# Substitutions in a minibinder against NHP2-like protein 1

Target, NHP2-like protein 1: MTEPEVNPKAYPLADAQLTKTLLDLVQQAANYKQLRKGANEATKTLNRGIAEFIVMAADAEPLEIILHLPLLCEDKNVPYVFVRSKQALGRACGVSRPVIACAVTIKEGSQLKPQIQSLQQSIERLLV

Starting binder: MLSEKEVRRAVDDIIELMAIEMWIKKKRPEEFSRKELFDRAREIDKEDDFGLDATDEEMEELVEEILEKGEEIYDHLEELYEEYLRRR

The two are predicted to dock like this:
Amino acid sequence: MTEPEVNPKAYPLADAQLTKTLLDLVQQAANYKQLRKGANEATKTLNRGIAEFIVMAADAEPLEIILHLPLLCEDKNVPYVFVRSKQALGRACGVSRPVIACAVTIKEGSQLKPQIQSLQQSIERLLV
Amino acid sequence: MLSEKEVRRAVDDIIELMAIEMWIKKKRPEEFSRKELFDRAREIDKEDDFGLDATDEEMEELVEEILEKGEEIYDHLEELYEEYLRRR
């Protein structure tokens, strides 16, 4: 079986190494209660100005149901990135269902801040 | 029980979520019946657990806001999308 082709609108797409780092942080953010799961929840974090960055799944079917998220992120200067698999994102979020979008949220004094900042910089380099 | 600020935030979130759904469907707010808007707003309140518990009269007021503010949000999303496509 060949790898399915990624929709070119799922830009930027994290490579394998960045994906591992992203999913590890998403899991930690869930444990620290700094994670909102779902496209509607991610939208709310952007509206409220509490999003550190947004992670989406490139295999959302159809992809168009989450394409407002890149638009809102660019409008609000929030880093955003796609990973290949909604199943993997769901597992990182700590749920047994696929997750097509999630938001890592701002928390004052968070122990995750250095890791979040490092990932934000990595994501921003992709968006150049 | 939601405070007035929490109600305003929930209402604003519902309006935006509905405008986004309309944009995804490529159908503007004016293309939906008032009943469709009313029913969908109630569904979103329940699905996303806003806890609005609005009366029918309060929901009719929300439908008016959806029609007005939803058009503005839809237009903004179109503008952002056209700019996004230009950069790619």

Every structure and outcome here was a computed view of the interface, and none was measured in a laboratory.

## Step 1: Isoleucine in place of Leu80

Isoleucine in place of the binder's Leu80 left the predicted hold on the target looser, so the starting design remained the template, the best design so far. From helix 3, leucine had packed against the target's Leu71 and Asp75, whereas isoleucine kept only Leu71. Branching nearer the backbone probably suited this surface less well.

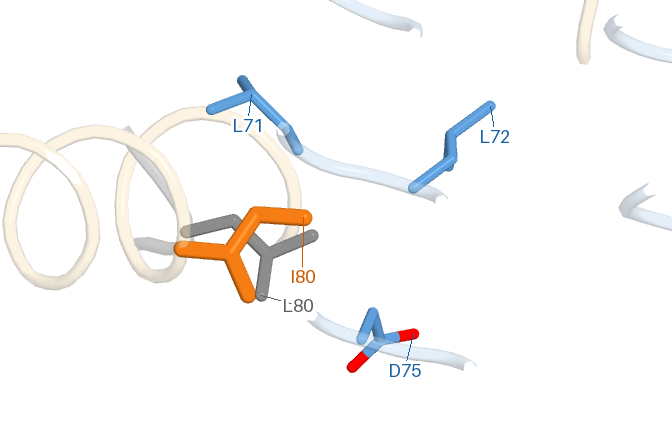
Isoleucine in place of Leu80 near Leu71, Leu72 and Asp75 of the target, with the old side chain gray, the new one orange and target residues blue. Throughout, dashed lines are the polar contacts of just the one model drawn; the description keeps to bonds found in a majority of the models.

## Step 2: Tryptophan in place of Phe50

Tryptophan in place of Phe50, in a binder loop, rendered the design neither more nor less potent in predicted binding, and it was not kept. Phenylalanine had rested against the target's Lys44, while tryptophan only grazed its Arg48. Lys44 instead gained packing from the binder's Leu17 and a salt bridge with the binder's Asp48, which may have offset the loss.

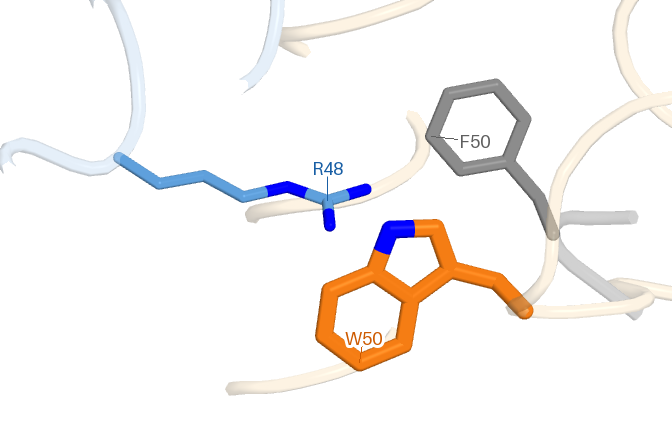
Tryptophan in place of Phe50 near target Arg48, with the old binder laid onto the new pose.

## Step 3: Lysine in place of Asp48

Once lysine stood in place of Asp48 in the binder's helix 2, predicted affinity was far lower, and the template stayed unchanged. Aspartate had packed against the target's Asn40 and hydrogen-bonded to it. The variant could not be placed reliably, so repulsion from the target's nearby Lys44 was only a plausible explanation.

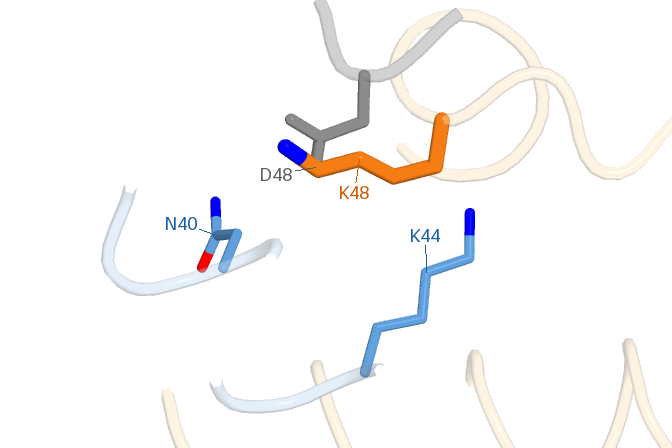
Lysine in place of Asp48, with target Asn40 and Lys44.

## Step 4: Tryptophan in place of Tyr84

The variant with tryptophan in place of Tyr84 was expected to bind more tightly, and it became the template. On the binder's helix 3, tyrosine had lain against the target's Pro70 and Leu71. Tryptophan kept Leu71 and exchanged Pro70 for Lys9, in a target loop. Its broader ring may have spanned the space between that loop and the target helix better.

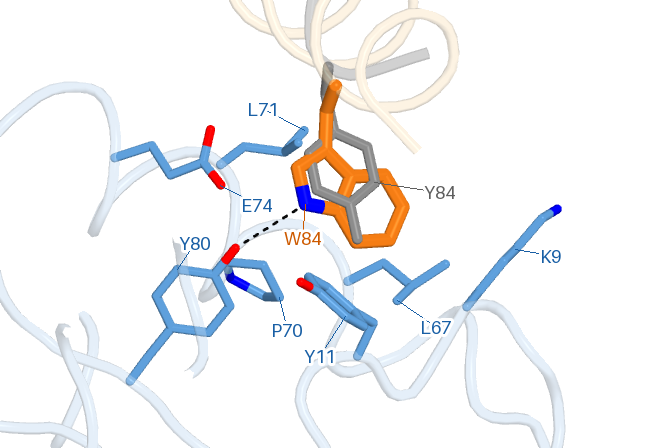
Tryptophan in place of Tyr84, with target residues including Lys9, Pro70, Leu71 and Tyr80.

## Step 5: Serine in place of Asp48

Predicted affinity stayed about the same with serine in place of the binder's Asp48, so aspartate was retained. The hydrogen bond to the target's Asn40 gave way to a backbone hydrogen bond with its Lys44. A negative charge therefore seemed dispensable here, at least when another polar contact was available.

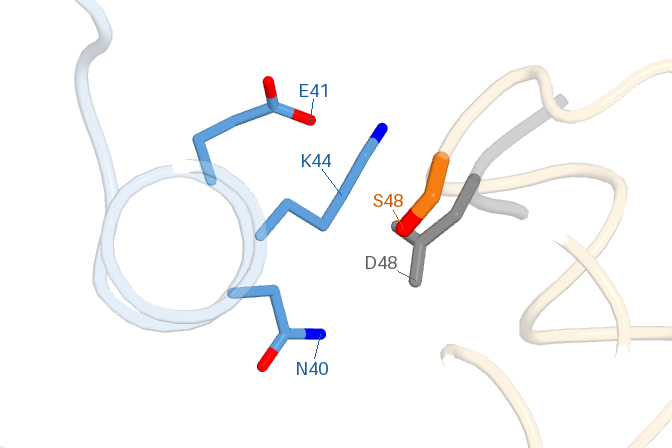
Serine in place of Asp48, with target Asn40, Glu41 and Lys44.

## Step 6: Leucine in place of Ile24

Leucine in place of Ile24 was a substitution to drop: modelled binding was worse. From the binder's helix 1, isoleucine had sat against the target's Ile65, but leucine merely brushed that residue and the target's Glu64 and His68. Since these side chains are isomers, the loss pointed to shape more than hydrophobicity.

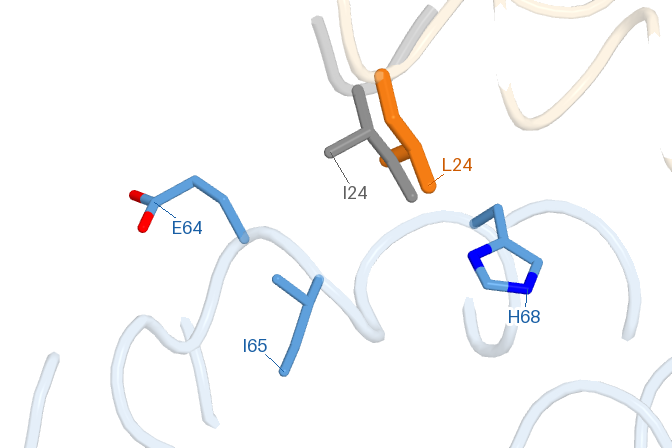
Leucine in place of Ile24, with target Glu64, Ile65 and His68.

## Step 7: Phenylalanine in place of Leu17

Phenylalanine in place of Leu17, on the binder's helix 1, left the predicted hold much as it was and was not adopted. The ring preserved packing with the target's Asn40 and Thr43 and added Lys44. The binder's Asp48 also gained a backbone hydrogen bond with Lys44 but came close to the target's similarly charged Glu41, so gains and costs may have cancelled.

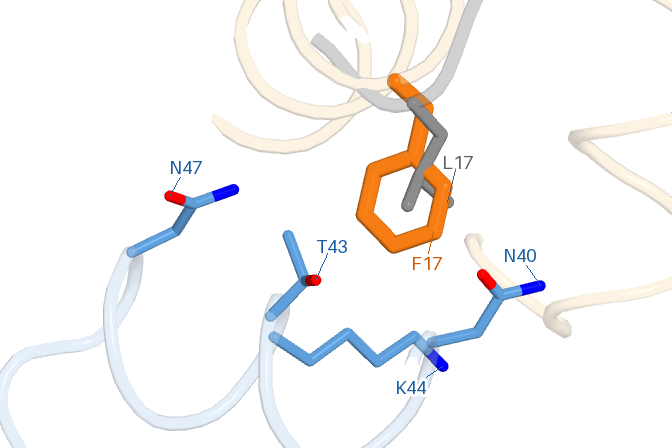
Phenylalanine in place of Leu17, with target Asn40, Thr43, Lys44 and Asn47.

## Step 8: Leucine in place of His76

Leucine in place of His76, on helix 3, rendered the binder about equally potent in predicted binding, and the template kept histidine. The hydrogen bond to the target's Asp75 disappeared, leucine found no lasting partner, and the binder's Asp48 approached the target's Glu41. The lost bond apparently contributed little, as often happens when water competes for polar groups.

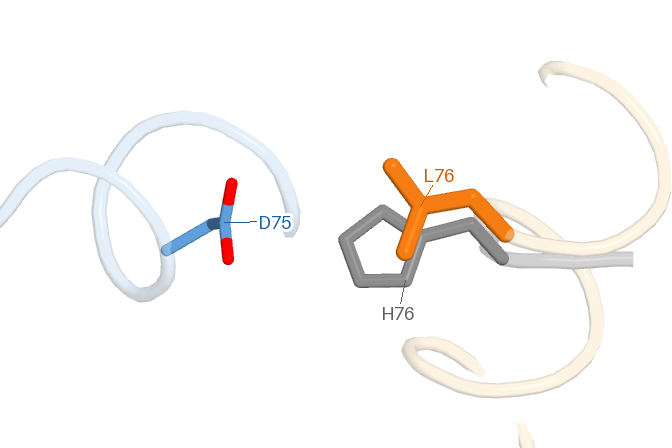
Leucine in place of His76, with target Asp75.

## Step 9: Lysine in place of Asp48, with Trp84 present

Once lysine was in place of Asp48 in the Trp84 template, computed affinity was again far lower, and the variant was set aside. Lysine lay against the target's Asn40 without making aspartate's hydrogen bond. Serine had given up that bond at no evident cost, which suggested that the trouble was lysine's length or its positive charge near the target's Lys44.

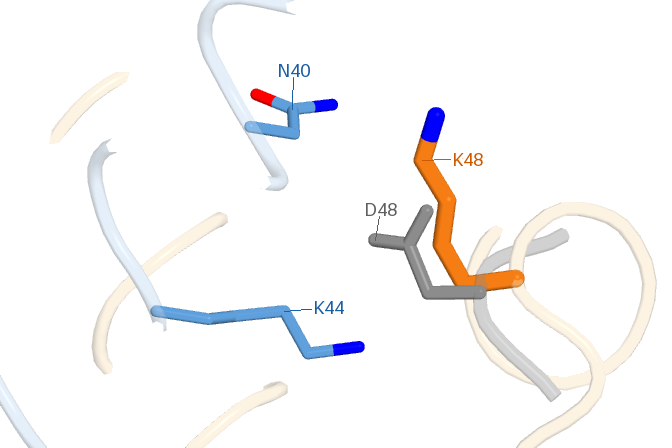
Lysine in place of Asp48, shown beside target Asn40 and Lys44.

## Step 10: Glutamate in place of Ile20

The variant with glutamate in place of Ile20 was expected to bind far less tightly than the template and was discarded. Isoleucine, on the binder's helix 1, had packed against the target's His68. No dependable arrangement emerged for the variant, leaving its contacts unknown. One likely cost was stripping water from a charged group where a hydrocarbon had fitted.

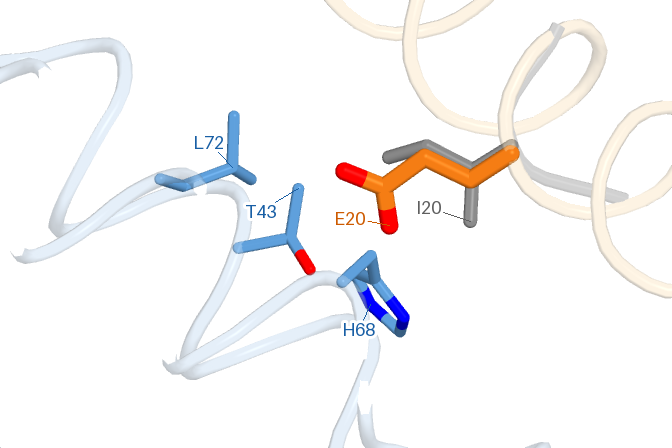
Glutamate in place of Ile20, laid onto the earlier design's pose, with target Thr43, His68 and Leu72.

## Step 11: Arginine in place of Tyr81

Predicted affinity held roughly level with arginine in place of Tyr81, on the binder's helix 3, and tyrosine stayed. Tyrosine had hydrogen-bonded to the target's Lys9 and leaned on its Leu71. Arginine scarcely reached Leu71, and the binder's Trp84 also lost its packing with Lys9. The contacts did not explain why these losses were tolerated.

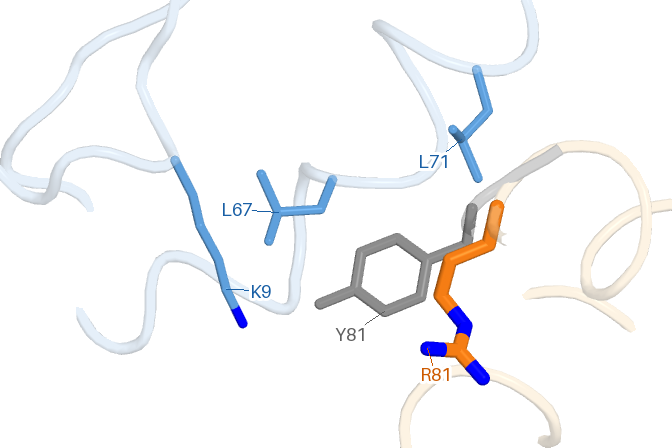
Arginine in place of Tyr81, with target Lys9, Leu67 and Leu71.

## Step 12: Tyrosine in place of Leu17

Tyrosine in place of the binder's Leu17 was one to reject: predicted binding was far worse. It kept the target's Asn40 but lost Thr43, and the binder's Asp48 no longer hydrogen-bonded to Asn40. Because phenylalanine had been tolerated, the added hydroxyl was the likely cause, perhaps through crowding or burial without a partner.

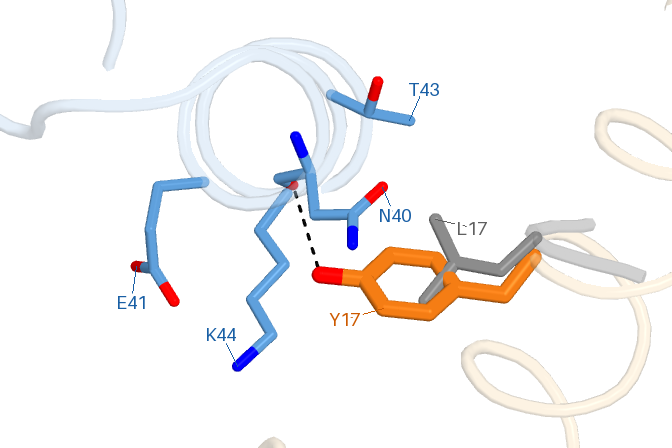
Tyrosine in place of Leu17, with target Asn40, Glu41, Thr43 and Lys44.

## Step 13: Glutamate in place of Asp48

Glutamate in place of the binder's Asp48 left the predicted hold tighter, and it joined Trp84 in the template. Longer by a methylene group, it kept the hydrogen bond to the target's Asn40 and added a salt bridge with its Lys44. That attraction appeared to outweigh the closeness of the target's negatively charged Glu41.

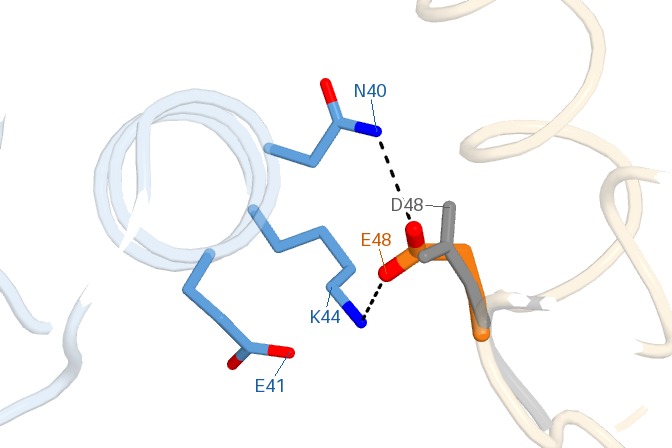
Glutamate in place of Asp48, with target Asn40, Glu41 and Lys44.

## Step 14: Lysine in place of Arg87

Lysine in place of Arg87, on helix 3, rendered the binder no more or less potent in modelled binding and was not carried forward. Both residues formed a salt bridge with the target's Glu74, suggesting that either positive group could serve.

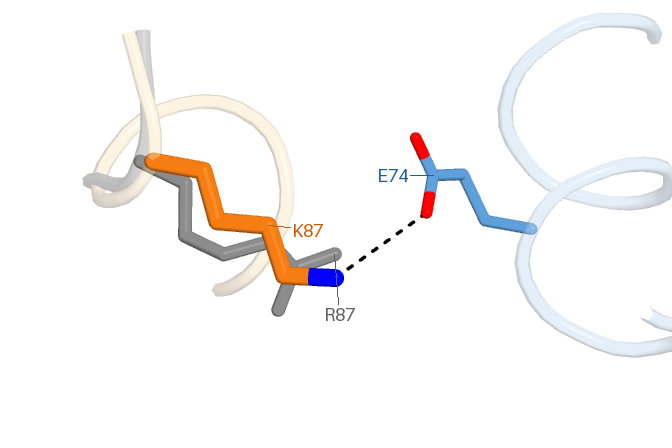
Lysine in place of Arg87, with target Glu74.

## Step 15: Glutamine in place of Glu16

Once glutamine was in place of Glu16, on the binder's helix 1, predicted affinity was essentially unchanged, and the template stood. Glutamine maintained the hydrogen bond to the target's Asn47 and added packing against it. Glutamate's charge thus seemed unnecessary beside this neutral partner.

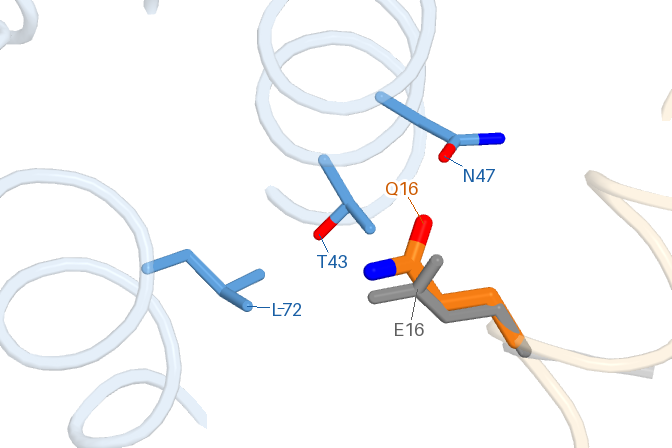
Glutamine in place of Glu16, with target Thr43, Asn47 and Leu72.

## Step 16: Leucine in place of Glu16

The variant with leucine in place of the binder's Glu16 was expected to bind more tightly than the template, and it was kept. Leucine gave up the hydrogen bond to the target's Asn47 and settled against both Thr43 and Asn47. Removing the charge with glutamine had not helped, so the gain probably came from nonpolar packing that extended to Thr43.

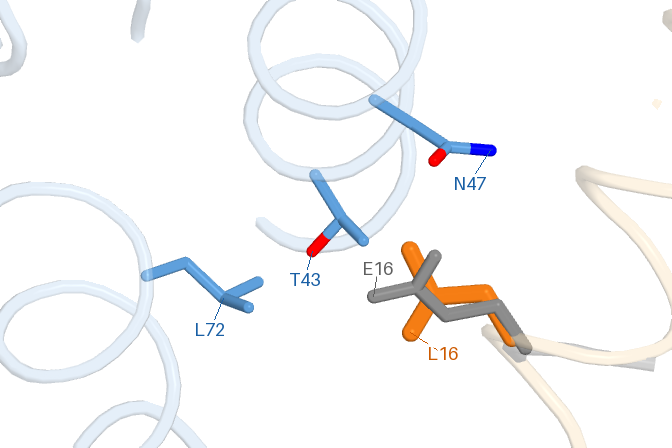
Leucine in place of Glu16, with target Thr43, Asn47 and Leu72.

## The design with Leu16, Glu48 and Trp84

The best design overall combined these three substitutions. It was predicted to bind far better than the start, and its interface was modelled with confidence. In this complex, the binder's Trp84 packed against the target's Lys9, Pro70 and Leu71 and hydrogen-bonded to its Tyr80.

Final binder: MLSEKEVRRAVDDIILLMAIEMWIKKKRPEEFSRKELFDRAREIDKEEDFGLDATDEEMEELVEEILEKGEEIYDHLEELYEEWLRRR

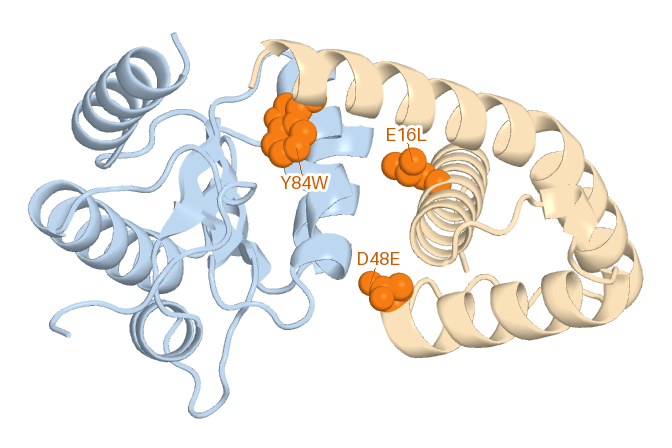
The whole final complex, with the target pale blue, the binder pale orange and the side chains that differ from the start as orange spheres.

## What the predictions favored

On binder helix 1, the predictions favored hydrophobic side chains: leucine at 16 and leucine or phenylalanine at 17 against the target's Thr43, with isoleucines at 20 and 24 against its His68 and Ile65, respectively. On helix 3, they favored leucine at 80 and tryptophan at 84 around the target's Leu71. Binder position 48 did best with glutamate, an acid that reached both Asn40 and Lys44 on the target.

Binder positions 50, 76, 81 and 87 each tolerated the one alternative tried. The choices to avoid were above all lysine at 48, glutamate at 20 and tyrosine at 17, followed by exchanges between leucine and isoleucine at 24 and 80, where shape alone was enough to weaken predicted binding.